Interviewer: The target is a response regulatory domain-containing protein from Actinomycetes: MPRRSFSDTLERVKPPDHRCLIVDDSSAFCLAARSVLESAGMTVVGTASTLATAVQAARSSHPDLILVDIDLGGESGFDVVEALHEDDPRLTMVLVSTHDEEDFADMVEASSAIGFLPKFELSADRILQIMSRNGDGA

The starting binder is a nanobody: DVQLVESGGGVVQPGGSLRLSCVASGYTSSIAVVGWYRQAPGKEREKVAHILRSGSTDYADSAKGRFTISRDESKNTVYLQMNSLRPEDTAAYYCRAESFSYIRSYWGQGTLVTVSS

The two are predicted to dock like this:
Amino acid sequence: MPRRSFSDTLERVKPPDHRCLIVDDSSAFCLAARSVLESAGMTVVGTASTLATAVQAARSSHPDLILVDIDLGGESGFDVVEALHEDDPRLTMVLVSTHDEEDFADMVEASSAIGFLPKFELSADRILQIMSRNGDGA
Amino acid sequence: DVQLVESGGGVVQPGGSLRLSCVASGYTSSIAVVGWYRQAPGKEREKVAHILRSGSTDYADSAKGRFTISRDESKNTVYLQMNSLRPEDTAAYYCRAESFSYIRSYWGQGTLVTVSS
Repeated sequence: MPRRSFSDTLERVKPPDHRCLIVDDSSAFCLAARSVLESAGMTVVGTASTLATAVQAARSSHPDLILVDIDLGGESGFDVVEALHEDDPRLTMVLVSTHDEEDFADMVEASSAIGFLPKFELSADRILQIMSRNGDGA
Repeated sequence: DVQLVESGGGVVQPGGSLRLSCVASGYTSSIAVVGWYRQAPGKEREKVAHILRSGSTDYADSAKGRFTISRDESKNTVYLQMNSLRPEDTAAYYCRAESFSYIRSYWGQGTLVTVSS
């Protein structure tokens, strides 16, 4: 009695599933981002709203992609990115914000994040585009 | 809080050199970017050069080949070495710092550079 599914085999050979952690203090954004990412085949493995909880979540859930909001209320998303990078330099992190990219261009370049994405442009395609550009030179 | 103090401005003849210094104090550990800007009379303030925390540098076209930005982390100081100065380099020069922790810019009071024959 055959046990394998044709569709399961083909899907696992082509695109990798990305495991995403979302760091944002807005539950509305976390819900919207989860919907967008999961409908594109990514897995949201968790959310966090502070530096401390983001570090713990990254250690426990082993994401390969972390979205970090620049403004976390009482904390800066840049501090979160640098703390996560110090903990594991291989983490892939993208900064997100409701503000325009021009407002933070030099800061983003100075940071350990691989890119920046305005929240209204959030999509799996844009994230994959950012990841592809940074993986291309390796 | 970050405070920036510029020094090294003065009067110099065309072709001369000056070295500007920007000393940072206060909560400096989160400084991500330090840049030099200038504003000539009647003109908008423009970037001259910047240095990132990583050590990467960038220069405006008007500064390339003549100006060098560098950093001494042990003194919390960023330098702008300006060579082959021209009258159009006459301006007030300002140091700017951007901090990860405060998501804002800090500016010095400026130092005046005058290039005249």

How does it sit?

Designer: Numbering sequentially along each chain, the binder's CDR3 puts F100 against target F78, E82, M107, A110 and S111, with a backbone hydrogen bond to S76. Binder I103 touches target I70 and F104, and binder S101 hydrogen-bonds to target D79. In CDR2, L52 rests on target E109 and A110, while R53 pairs with target E82. Around target D106 lie the binder's V33, K47 and E98. These structures are modeled, and every binding effect is a prediction drawn from them, not a measurement.

Interviewer: Does substituting E to R at position 98 and I to V at position 103 improve binding?

Designer: Yes, predicted binding improves greatly, and this variant becomes the reference. Binder E98 holds a negative charge near target D106. Arginine forms a salt bridge there, hydrogen-bonds to the target's D103 backbone and touches its M107, as binder A32 and V33 now do. V103 trades target I70 for F78. Turning repulsion into attraction is the likeliest explanation, though the substitutions come together.

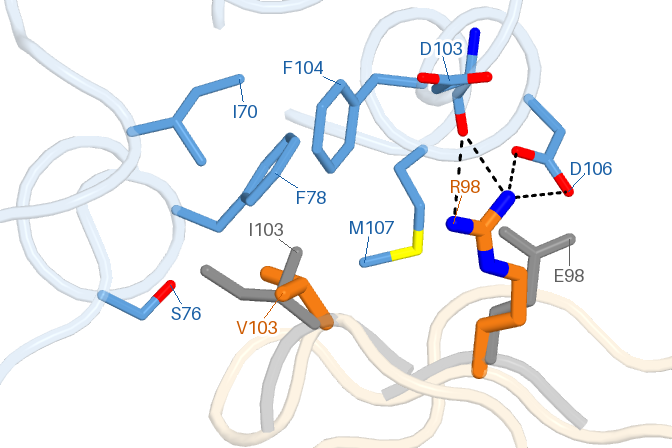
E to R at 98 and I to V at 103 near target I70, F78, D106 and M107, with old side chains gray, new ones orange and target residues blue. Here and below, any dashes link polar atoms that lie close in one sampled model; the text goes by what most predictions agree on, which may be fewer bonds.

Interviewer: What happens to affinity with V to I at position 103 and R to K at position 104?

Designer: Predicted affinity rises, giving a new reference. The restored isoleucine touches target I70 and D71, where valine touches F78 and F104. Binder position 104 has no stable contact either way, so isoleucine's extra reach may be responsible, but it isn't isolated.

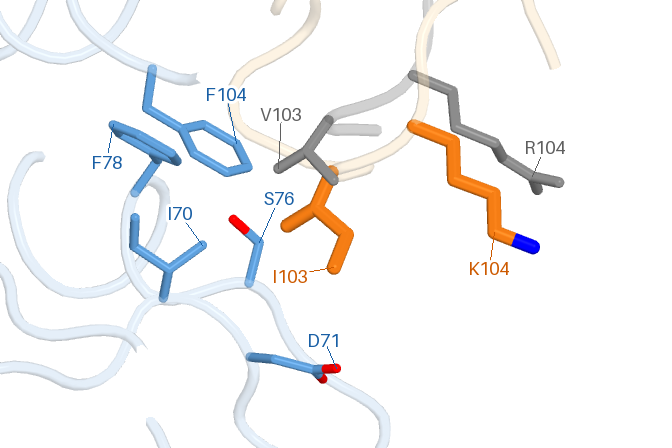
V to I at 103 and R to K at 104, with target I70, D71, F78 and F104.

Interviewer: How would F to G at position 100 and I to R at position 103 change engagement?

Designer: They weaken predicted engagement sharply, and the reference stays. The variant has no reliable pose, so its contacts are unknown. Glycine removes the binder's broadly packed ring, and arginine puts a charge where isoleucine meets target I70. Either could be costly.

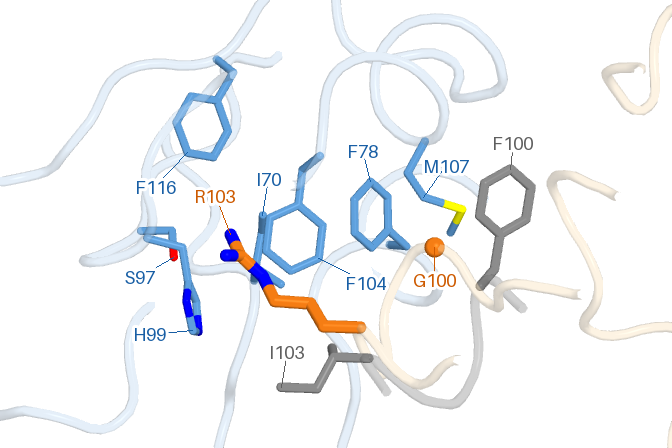
F to G at 100 and I to R at 103, laid onto the reference pose near target I70, F78, F104 and M107.

Interviewer: Say what D to S at position 58 does to the interaction.

Designer: Nothing notable; the predicted interaction holds, and the substitution isn't kept. Neither residue at this CDR2 position makes lasting contact with the target, which probably explains why losing the charge matters so little.

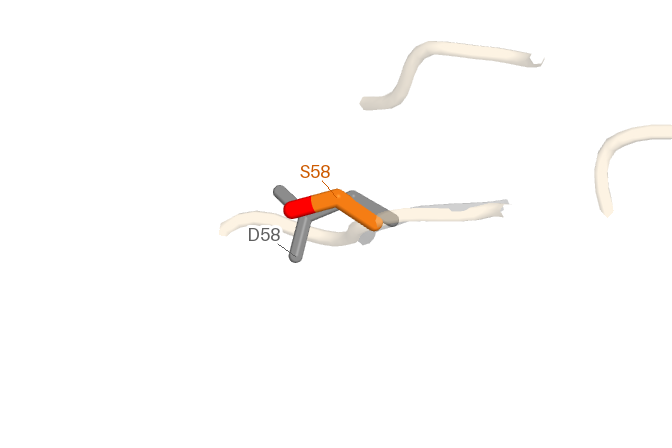
D to S at 58, with no target residue close enough to draw.

Interviewer: Would swapping the reference for the variant with R to Y at position 53 and F to M at position 100 improve our hit?

Designer: No, it's a large predicted setback, with no dependable pose. Tyrosine cannot reproduce the arginine's salt bridge to target E82. Methionine is hydrophobic but lacks the flat, rigid face that phenylalanine offers target F78 and M107. I can't divide the blame.

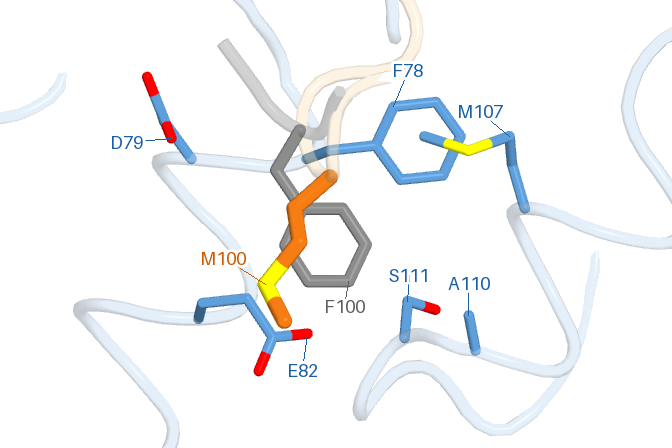
F to M at 100, laid onto the reference pose among target F78, E82, M107 and A110.

Interviewer: Does binding survive T to I at position 28 with D to S at position 58?

Designer: Yes, predicted binding is about unchanged, so the reference stands. Neither position holds a contact before or after. The added hydrophobic side chain in CDR1 apparently has nothing to rest against.

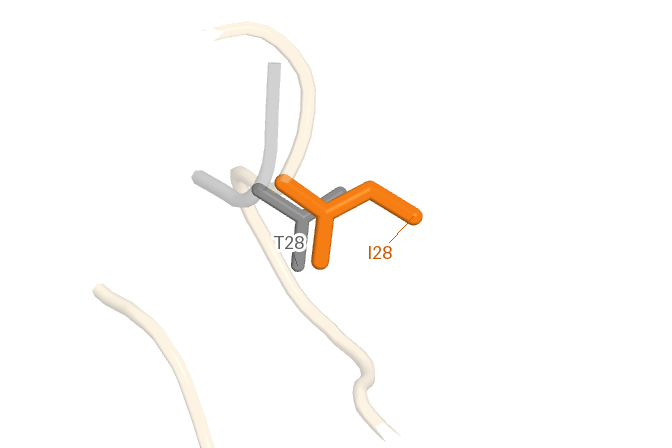
T to I at 28, with no target residue close enough to draw.

Interviewer: Does L to P at position 52 with R to V at position 98 improve binding?

Designer: No, predicted binding is far worse, and the pose shifts. Proline loses leucine's contacts with target E109 and A110. Valine touches target M107 and A110 but gives up the D106 salt bridge and D103 hydrogen bond. Binder A32 and V33 also let go. New contacts from binder Y37, H50 and R96 apparently don't compensate.

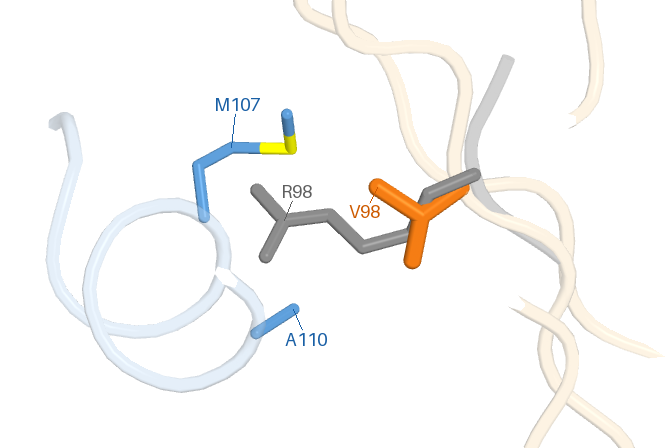
R to V at 98 beside target M107 and A110, with the old binder laid onto the new pose.

Interviewer: What happens to affinity with L to M at position 52 and Y to E at position 102?

Designer: Predicted affinity falls steeply. Methionine keeps leucine's contacts with target E109 and A110. In CDR3, tyrosine only grazes target S76, and glutamate finds no steady partner. Binder I103 gains target F104, but binder R53 loses its salt bridge to target E82. Another negative charge may suit this acidic surface poorly, though the contacts only partly explain so large a drop.

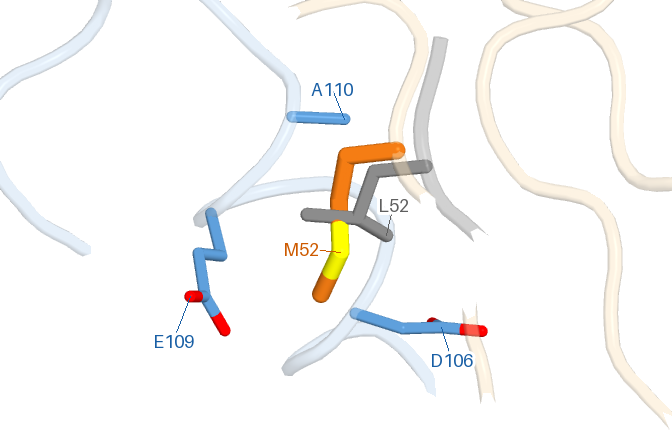
L to M at 52, with target D106, E109 and A110.

Interviewer: How would I to A at position 103 change engagement?

Designer: It weakens predicted engagement. Alanine touches target F78 but no longer reaches I70 or D71. Binder A32 loses target M107, while binder Y102 picks up target G74. With only this substitution made, I infer that a methyl group is too small for the space.

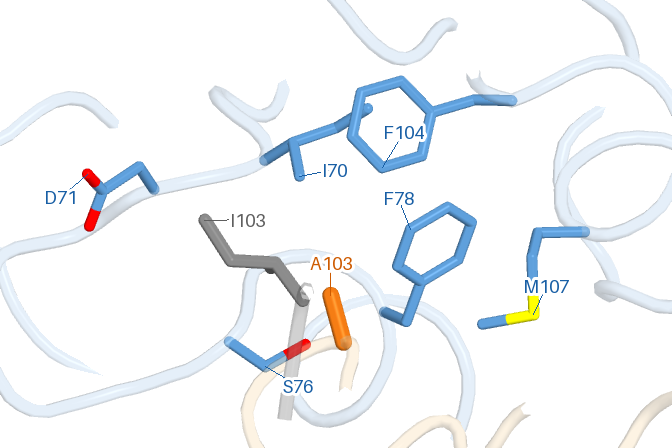
I to A at 103, with target I70, D71, F78 and F104.

Interviewer: Say what L to Q at position 52 and F to I at position 100 do to the interaction.

Designer: They loosen it severely in the prediction, leaving no trustworthy pose. Glutamine puts a polar group where leucine covers target A110, and branched isoleucine may be unable to spread across the surface phenylalanine covers. Their separate effects are unknown.

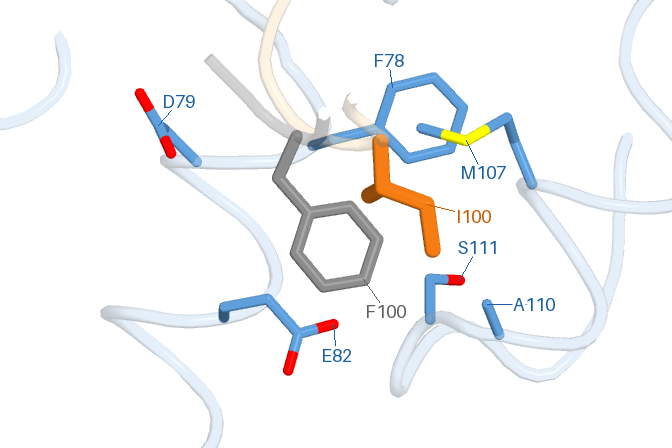
F to I at 100, laid onto the reference pose among target F78, E82, M107 and A110.

Interviewer: Would swapping the reference for the variant with I to F at position 103 improve our hit?

Designer: No, it's a predicted setback. The ring keeps target I70 and D71 and adds S76 and F78, so the contacts alone don't explain it. Since alanine also falls short, I suspect this position needs a particular size and shape, which isoleucine matches better.

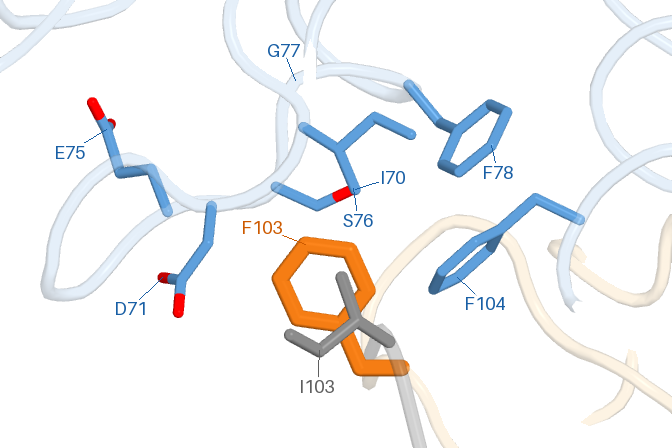
I to F at 103, with target I70, D71, S76 and F78.

Interviewer: Does binding survive R to Y at position 53 and R to E at position 98?

Designer: No, predicted binding weakens greatly. Tyrosine loses the pairing with target E82. Glutamate still touches target M107, but brings like charges together at D106 and loses the D103 hydrogen bond. Binder K47 now pairs with target D106, apparently without making up the loss. This fits a preference for positive charge at binder position 98, although both arginines go at once.

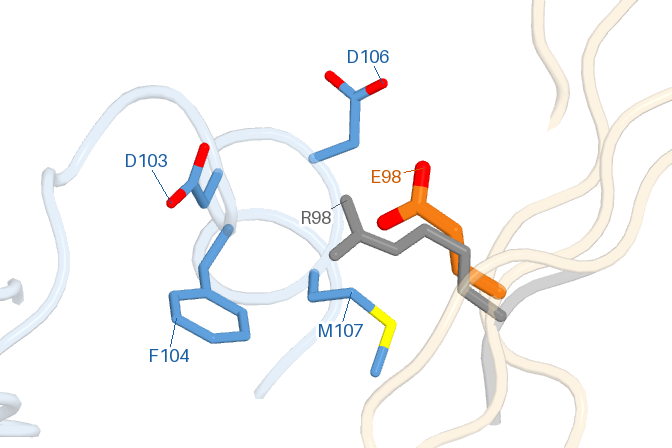
R to E at 98, with target D103, F104, D106 and M107.

Interviewer: Does S to M at position 99 with F to L at position 100 improve binding?

Designer: No, predicted binding is much worse, and no pose is convincing. Serine just brushes target M107, so methionine might crowd that spot, while leucine offers less surface than phenylalanine. Losing the ring is a plausible cause, but it isn't separated from the neighboring substitution.

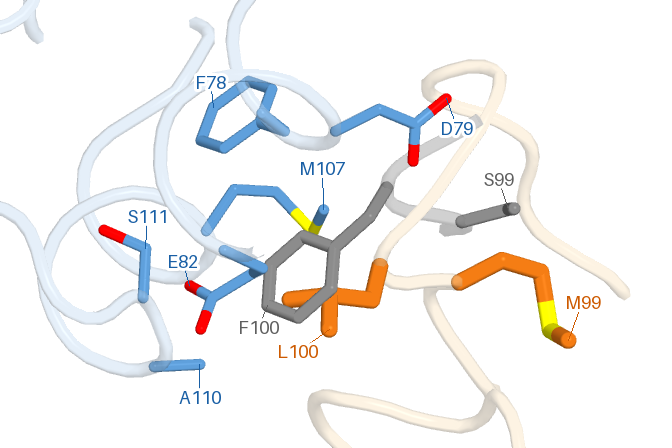
S to M at 99 and F to L at 100, with target F78, E82, M107 and A110.

Interviewer: What happens to affinity with Y to S at position 102?

Designer: Predicted affinity rises, and this variant becomes the reference. Serine, like tyrosine, only skims target S76, but neighboring binder I103 gains target F104. That contact also appears in poorer variants, so it isn't a full explanation. Perhaps a small, uncharged residue lets CDR3 settle better than a bulky or acidic one does.

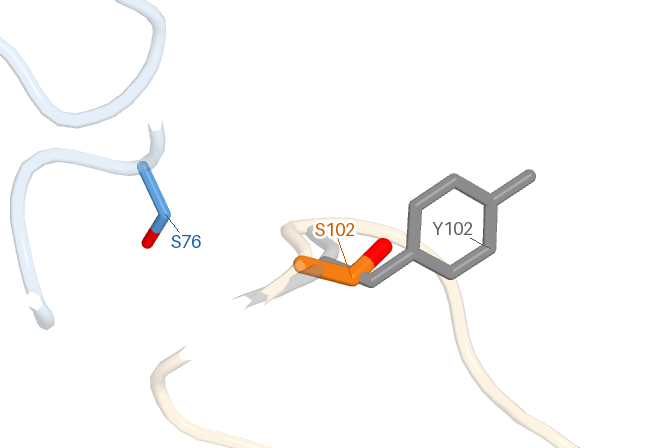
Y to S at 102, beside target S76.

Interviewer: How would L to E at position 52 and S to R at position 56 change engagement?

Designer: They weaken predicted engagement, so the reference stays. In CDR2, arginine turns serine's glancing contact with target E109 into a salt bridge and a hydrogen bond to its backbone. Glutamate keeps leucine's contacts but sets a negative charge beside that same E109. The repulsion may outweigh the gain; arginine alone is untested.

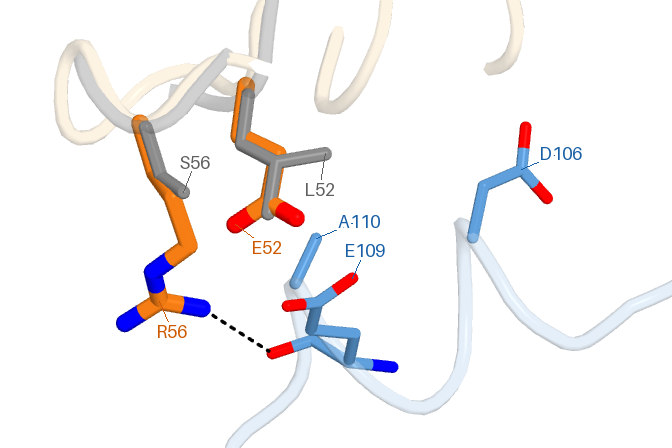
L to E at 52 and S to R at 56, with target D106, E109 and A110.

Interviewer: Which design comes out best overall?

Designer: The one carrying E to R at position 98, Y to S at position 102 and R to K at position 104: DVQLVESGGGVVQPGGSLRLSCVASGYTSSIAVVGWYRQAPGKEREKVAHILRSGSTDYADSAKGRFTISRDESKNTVYLQMNSLRPEDTAAYYCRARSFSSIKSYWGQGTLVTVSS

Its modeled interface is confident, and its predicted binding is far better than the starting design's.

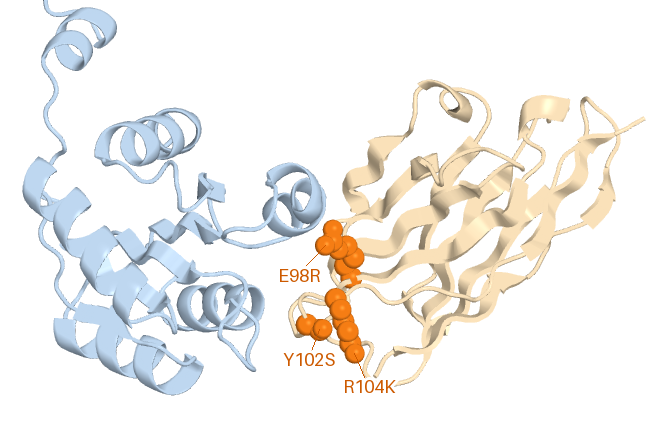
The final complex, target pale blue and binder pale orange, with side chains that differ from the start as orange spheres.

Interviewer: What does this target want from a binder?

Designer: The predictions favor hydrophobic packing on its helices, with positive charge beside its acidic D106. Binder R98 supplies that charge and bonds to the target's D103 backbone. Binder F100 spans target F78, M107 and A110, and every variant replacing it fares far worse, though always alongside another substitution. Binder position 103 favors a medium, branched isoleucine against target I70, D71 and F104, over alanine or phenylalanine, and position 102 favors small, neutral serine.

Binder A32 and V33 add packing on target M107, and L52 covers target E109 and A110. Keeping binder L52 and R53 is prudent, although neither is tested alone and R53's salt bridge isn't among the final contacts. The predictions argue against losing the ring at binder position 100 or putting acidic side chains at 52, 98 or 102, and they show little to gain at 28 or 58.